Researcher: The target is a tautomerase from Hyphomicrobiales: MPLLKIHTIEGRTSEEISTLLDVLHRAMVDSFGVPEDDRYQILSQHPADHLRALDTGLGFTRTKKFVLVEIVSRPRPRAQKELFYEKACSGLLRACGIGSTDVMFTFVTNSDEDWSFGLGQAQFLTGAL

The starting nanobody, numbered sequentially, is: QVQLAESGGGLVQPGGSLRLSCSASGGTSKLKLMGWYRQAPGKQRELVASILLKKSGITNYADSVKGRFTISRDNVEKRVYLEMNNLKPEDTAVYYCNADDFSIIYWGQGTQVTVSS

Predicted structure:
């Protein structure tokens, strides 16, 4: 049950944002094998001077199209993470015109007890999920 | 299964124009995007243009074709066009239609475009 937090620089229309979110959701479902309705996404648009990203010495240049994707999830196998990076970057290029040197991912791994979807309950612990 | 049919390739002189067409048939209801890629001999296949099949019709172009090529679509059918103007010898390639539902990518057989005097 991943939560995606997506950070962008300002300037995209609502339709461009909707497309970006749809691409990322499809990549997640296909890579992790989770249900279609496991959809939790928060998109934040930032003034350009509030989101600063360099290249960590890897030798590429970021543009105003830069996107940071945080994935908050229970543990995922390395192969699923690598597949997600590949599918997400491919979809972002085709549908959004975002090159892979403008896409950054990071996972934040948590556990069953770290999720409450509602009713003040931890549904992974109650057996409801 | 989605099937793609391209047409409109051929031989053209530098500065000339061609119009490529691609139609999608089969299970097309979930398609989200259609577009064109090209592959020249000894090079990797590269994106030329793409268009969303939603009402917005958002387009993306490779830098090398901006201002010369225009992608468009039929409003009713799953059909896309690539208008190629001011063609140059470096545009010579096999052009592939593609369609995808953000999950599966479908490819056409390709159509040859040759720009030569």
């Amino acid at each position: 049950m991943p939560l995606l937090k997506i950070h962008t620089i300002e300037g995209r229309t609502s339709e461009e944002i909707s497309t970006l979110l749809d691409v990322l959701h499809r990549a997640m479902v296909d890579s992790f094998g989770v249900p279609e309705d496991d959809r939790y996404q928060i998109l934040s648009q930032h003034p350009a001077d509030h989101l600063r990203a360099l290249d960590t010495g890897l030798g590429f240049t970021r543009t105003k199209k830069f996107v940071l994707v945080e994935i908050v999830s229970r543990p995922r196998p390395r192969a699923q993470k690598e597949l997600f990076y590949e599918k997400a970057c491919s979809g972002l290029l085709r549908a959004c015109g975002i090159g892979s040197t403008d896409v950054m991912f990071t996972f934040v791994t948590n556990s069953d007890e770290d999720w409450s979807f509602g009713l003040g309950q931890a549904q992974f612990l109650t057996g409801a999920l | 299964q989605v099937q793609l049919a391209e047409s409109g390739g051929g031989l053209v002189q530098p500065g000339g124009s061609l119009r490529l067409s691609c139609s999608a048939s089969g299970g097309t209801s979930k398609l989200k995007l259609m577009g064109w890629y090209r592959q020249a001999p000894g090079k990797q296949r590269e994106l030329v243009a793409s268009i969303l099949l939603k009402k917005s019709g958002i387009t993306n172009y490779a830098d090398s074709v901006k201002g010369r090529f225009t992608i468009s679509r039929d409003n009713v059918e799953k059909r896309v066009y690539l208008e190629m103007n001011n063609l140059k010898p470096e545009d010579t390639a096999v052009y592939y239609c593609n369609a995808d539902d953000f999950s599966i990518i479908y490819w056409g057989q390709g159509t040859q475009v040759t720009v030569s005097s």

Modeller: All structures and binding outcomes here are computed rather than measured.

Researcher: The binder's F102, in CDR3, rests against target D22, V23, R26 and A95. Assume F102Q were introduced. Is binding predicted to drop?

Modeller: Yes, and no reliable pose emerges. Polar glutamine probably cannot replace the ring's broad nonpolar surface.

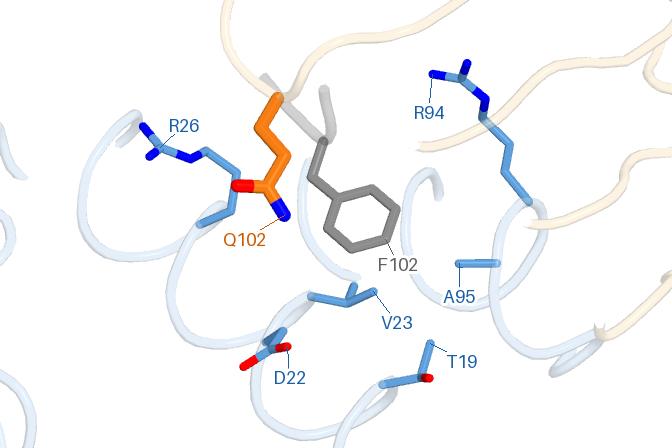
F102Q near target D22, V23, R26 and A95, with the old side chain gray, the new orange and target residues blue. In every panel, a dashed line is a polar contact in that particular model; some don't hold up in repeat predictions, and the text doesn't count them.

Researcher: I58, in CDR2, lies against target E15 and E16. Does I58L+F102G strengthen or weaken the complex?

Modeller: It is predicted to weaken it, again leaving the pose uncertain. Losing the ring is a plausible cause, but neither swap is isolated.

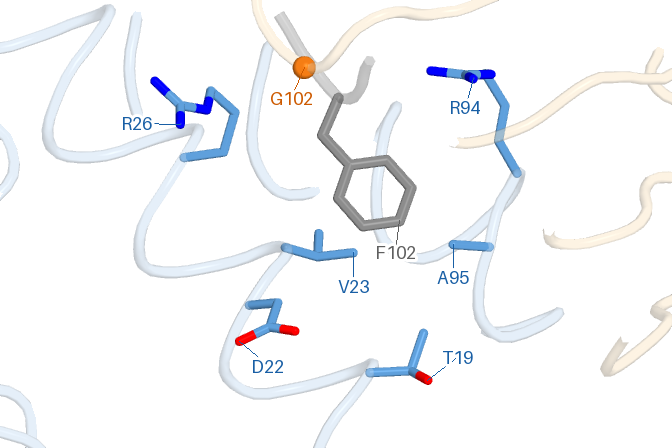
F102G near target V23, R26 and A95.

Researcher: L33, in CDR1, contacts target R94 and A95. What consequence does L33V have?

Modeller: Predicted binding becomes stronger, making this the best design so far. V33 only grazes R94, but binder L52 gains contact with A95, and D100 with R94. The smaller side chain may let its neighbours settle closer.

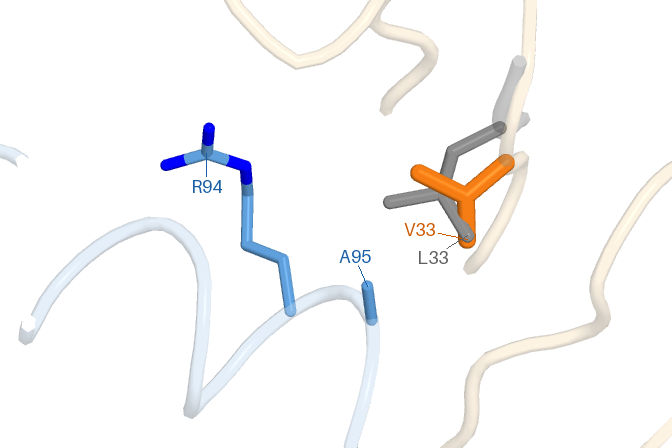
L33V beside target R94 and A95.

Researcher: In that design's CDR2, K54 brushes target E15 and S18, and S56 hydrogen-bonds to E15. Does K54R+S56G damage the interface?

Modeller: Yes, predicted binding suffers. R54 forms a salt bridge with E15, but G56 makes no lasting contact. The bridge may not repay the lost hydrogen bond and added flexibility.

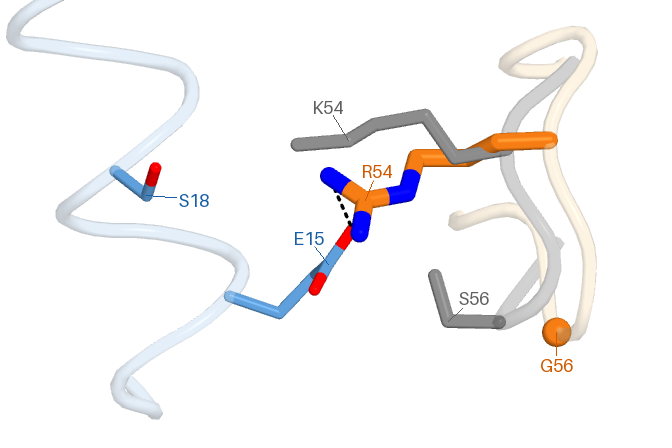
K54R+S56G near target E15 and S18.

Researcher: S50, in CDR2, hydrogen-bonds to the backbone of target R94. Does S50P weaken or strengthen binding?

Modeller: It weakens predicted binding sharply, with no dependable pose. Proline lacks the hydroxyl and may also distort the binder's strand.

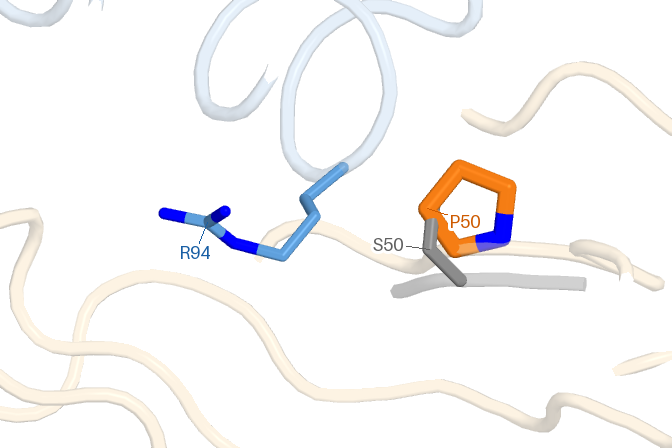
S50P beside target R94.

Researcher: S103, in CDR3, touches target R26 and hydrogen-bonds to D30. With S103R, is binding predicted to drop?

Modeller: Yes. R103 forms a salt bridge with target E36, but loses the D30 bond and puts positive charge beside R26, which probably repels it. Binder I58 and N60 also lose contact with target E15 and C96, respectively.

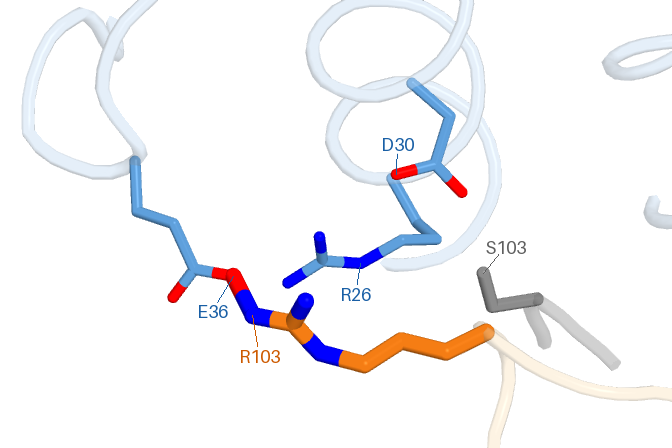
S103R among target R26, D30 and E36.

Researcher: K54 still only skims target E15 and S18. Does K54Y strengthen or weaken the complex?

Modeller: It strengthens the modelled complex and is carried forward. Y54 lightly touches target E15, T19 and D22, while binder K55 gains contact with E15 and S56 adds a backbone hydrogen bond to it. The benefit may come from a better seated loop.

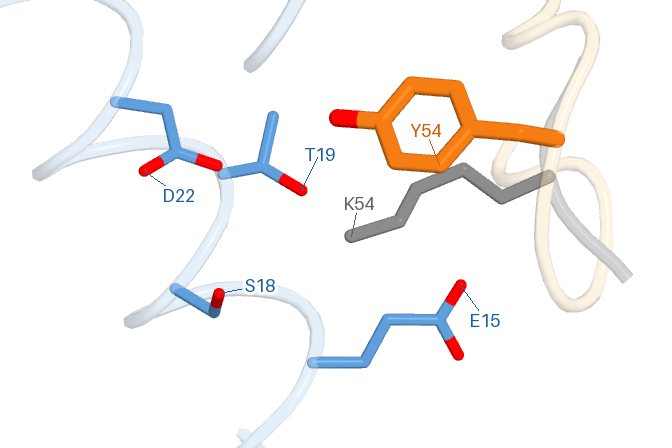
K54Y near target E15, S18, T19 and D22.

Researcher: K30, in CDR1, has no consistent target contact. What does K30S do to binding?

Modeller: Predicted binding is about the same. Serine makes no lasting contact either, which likely explains it. The best design so far keeps K30.

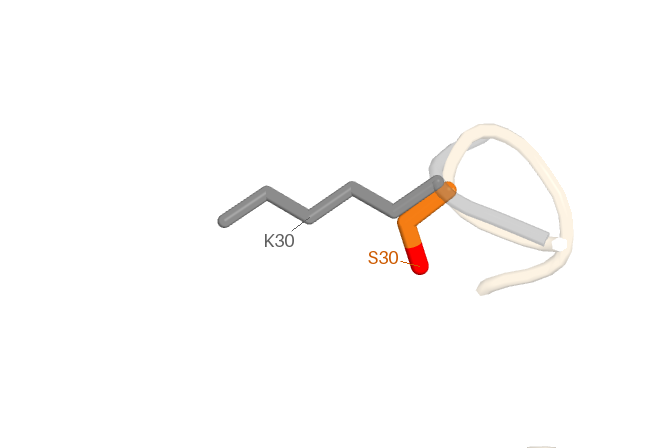
K30S, with no target residue close enough to be drawn.

Researcher: S50 bonds to target R94's backbone, and I105, in CDR3, leans on the same residue. Can you tell me whether S50D+I105Y damages the interface?

Modeller: Yes, predicted binding suffers badly, and no convincing pose is found. Charged aspartate may be a poor substitute for the hydroxyl, or tyrosine may crowd R94; this step cannot separate them.

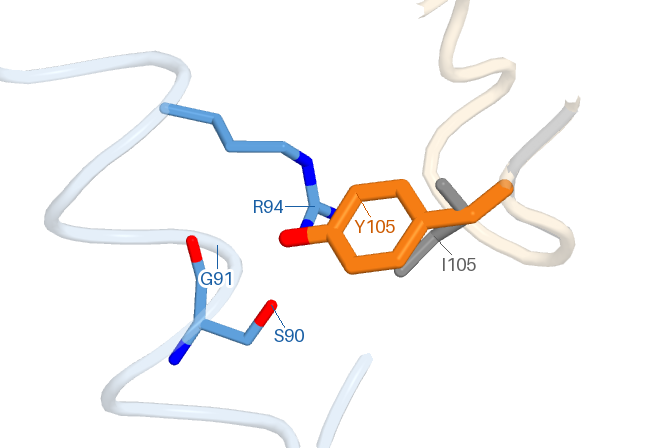
I105Y, laid onto the earlier design's pose, near target S90, G91 and R94.

Researcher: F102 currently sits against target V23, R26 and A95. Does F102K weaken or strengthen binding?

Modeller: It greatly weakens predicted binding, and the pose is unresolved. Like glutamine and glycine, lysine probably cannot cover this patch as the ring does, and it brings positive charge toward R26.

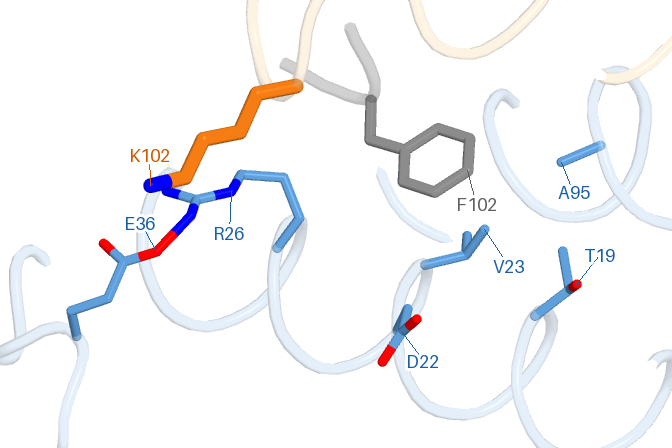
F102K, laid onto the earlier design's pose, near target V23, R26 and A95.

Researcher: D100, in CDR3, presses against target R94 in a salt bridge. Suppose D100N were introduced. Is binding predicted to drop?

Modeller: Yes, steeply. N100 hardly reaches R94, and binder Y37 loses contact with it too, although K55 gains a salt bridge with target D22. Asparagine is nearly aspartate's shape, so the negative charge is probably what matters.

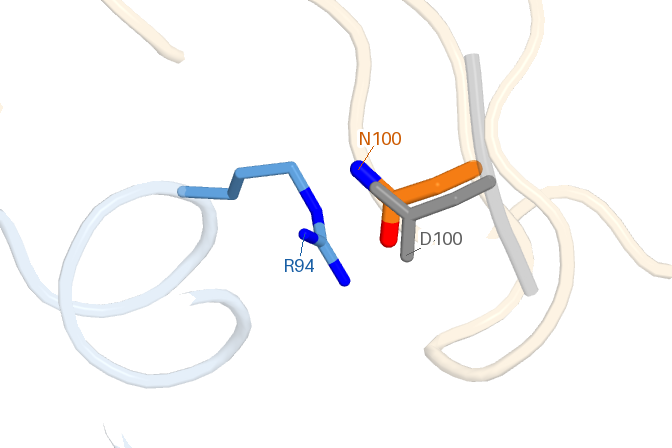
D100N beside target R94.

Researcher: K55, in CDR2, contacts target E15 and hydrogen-bonds to S18, while I105 touches R94. Does K55G+I105V strengthen or weaken the complex?

Modeller: It is predicted to strengthen it, giving the new best design so far. G55 just grazes E15 and V105 has no stable contact, but binder Y54 gains a hydrogen bond to target T19. Glycine may let the loop position that tyrosine, though neither swap can claim the gain alone.

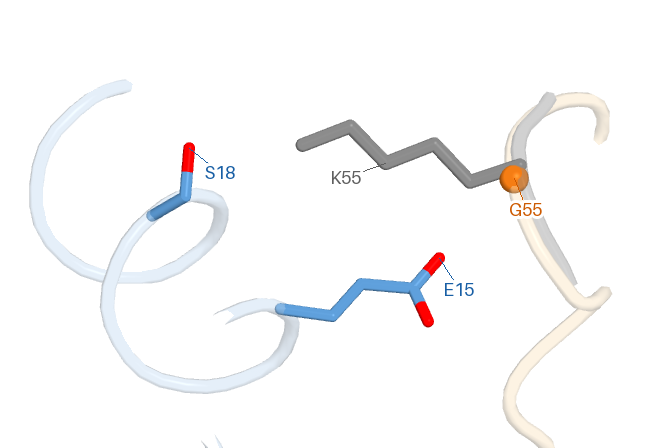
K55G near target E15 and S18.

Researcher: G55 now makes only faint contact with target E15. What consequence does G55L have?

Modeller: Predicted binding becomes weaker. Leucine rests against E15, but Y54 loses its bond to target T19, and S56 its backbone bond to E15. This suggests the loop needs glycine's small size or backbone freedom.

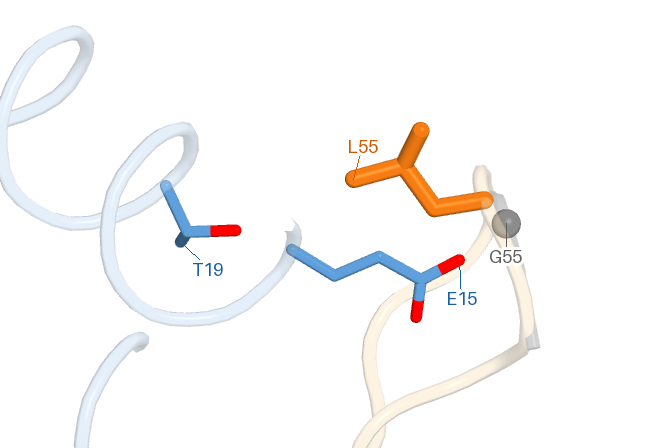
G55L near target E15 and T19.

Researcher: N98, at the base of CDR3, scarcely reaches target R94. Does N98E damage the interface?

Modeller: No, it benefits predicted binding and is kept. E98 forms a salt bridge with R94. Glutamate's extra length and negative charge likely let it join binder D100 in holding that arginine.

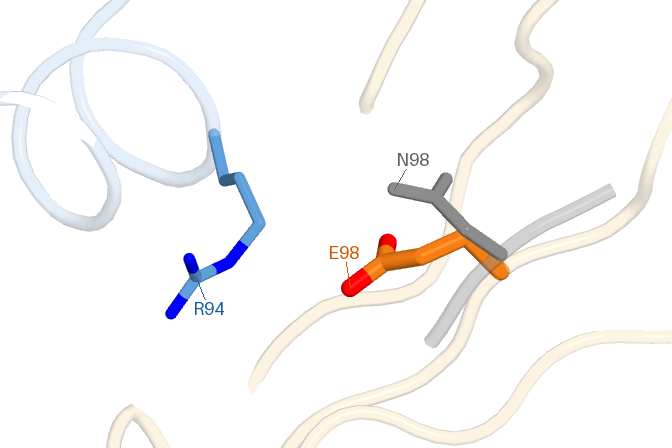
N98E beside target R94.

Researcher: G55 brushes target E15, while S103 touches R26 and hydrogen-bonds to D30. Does G55K+S103N weaken or strengthen binding?

Modeller: It weakens predicted binding greatly, despite new contacts. K55 lies against target E15, hydrogen-bonds to S18 and forms a salt bridge with D22. N103 hydrogen-bonds to target D30 and K87 but leaves R26, and E98 nestles against R94. Meanwhile Y54's bond shifts from T19 to D22, and F102 loses contact with D22. Losing the T19 bond echoes G55L, but either swap could contribute, and the contacts don't explain so large a drop.

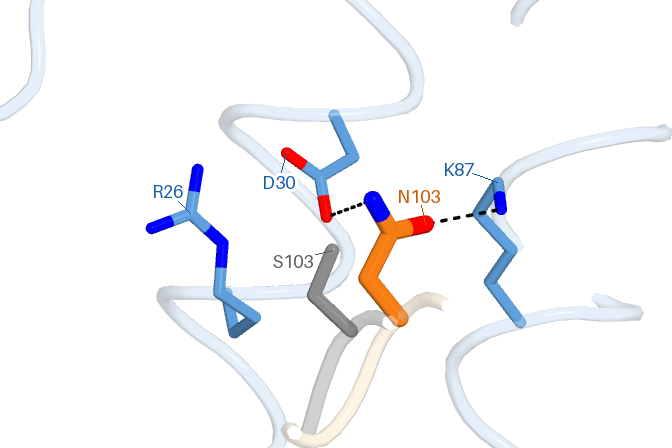
S103N among target R26, D30 and K87.

Researcher: Which design is best overall?

Modeller: The one carrying L33V+K54Y+K55G+N98E+I105V. It has a confidently modelled interface and is predicted to bind far better than the start: QVQLAESGGGLVQPGGSLRLSCSASGGTSKLKVMGWYRQAPGKQRELVASILLYGSGITNYADSVKGRFTISRDNVEKRVYLEMNNLKPEDTAVYYCEADDFSIVYWGQGTQVTVSS

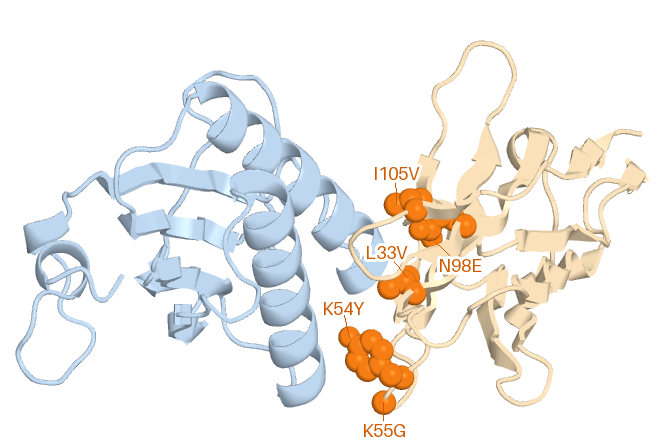
The whole final complex, target pale blue and binder pale orange, with side chains that differ from the start as orange spheres.

Researcher: What does this target want from a binder?

Modeller: The predictions favor negative charge around target R94, supplied by binder D100 and E98, and a small hydroxyl at binder 50 to reach R94's backbone. They favor phenylalanine at 102, covering the helical surface of target D22, V23, R26 and A95, with serine at 103 bonding to D30. Nearby, A95 is met by a compact valine at binder 33, by L52, and by N60's hydrogen bond to its backbone.

Along the target helix bearing E15 and T19, they favor binder Y54 bonding to T19, glycine at 55 and S56 bonding to E15, with I58 resting against E15 and E16.

They argue against neutralising D100, removing the ring at 102, placing proline at 50, putting positive charge beside target R26 and adding bulk at 55. A new salt bridge is not enough in itself: several arise in designs with weaker predicted binding, where existing contacts are lost.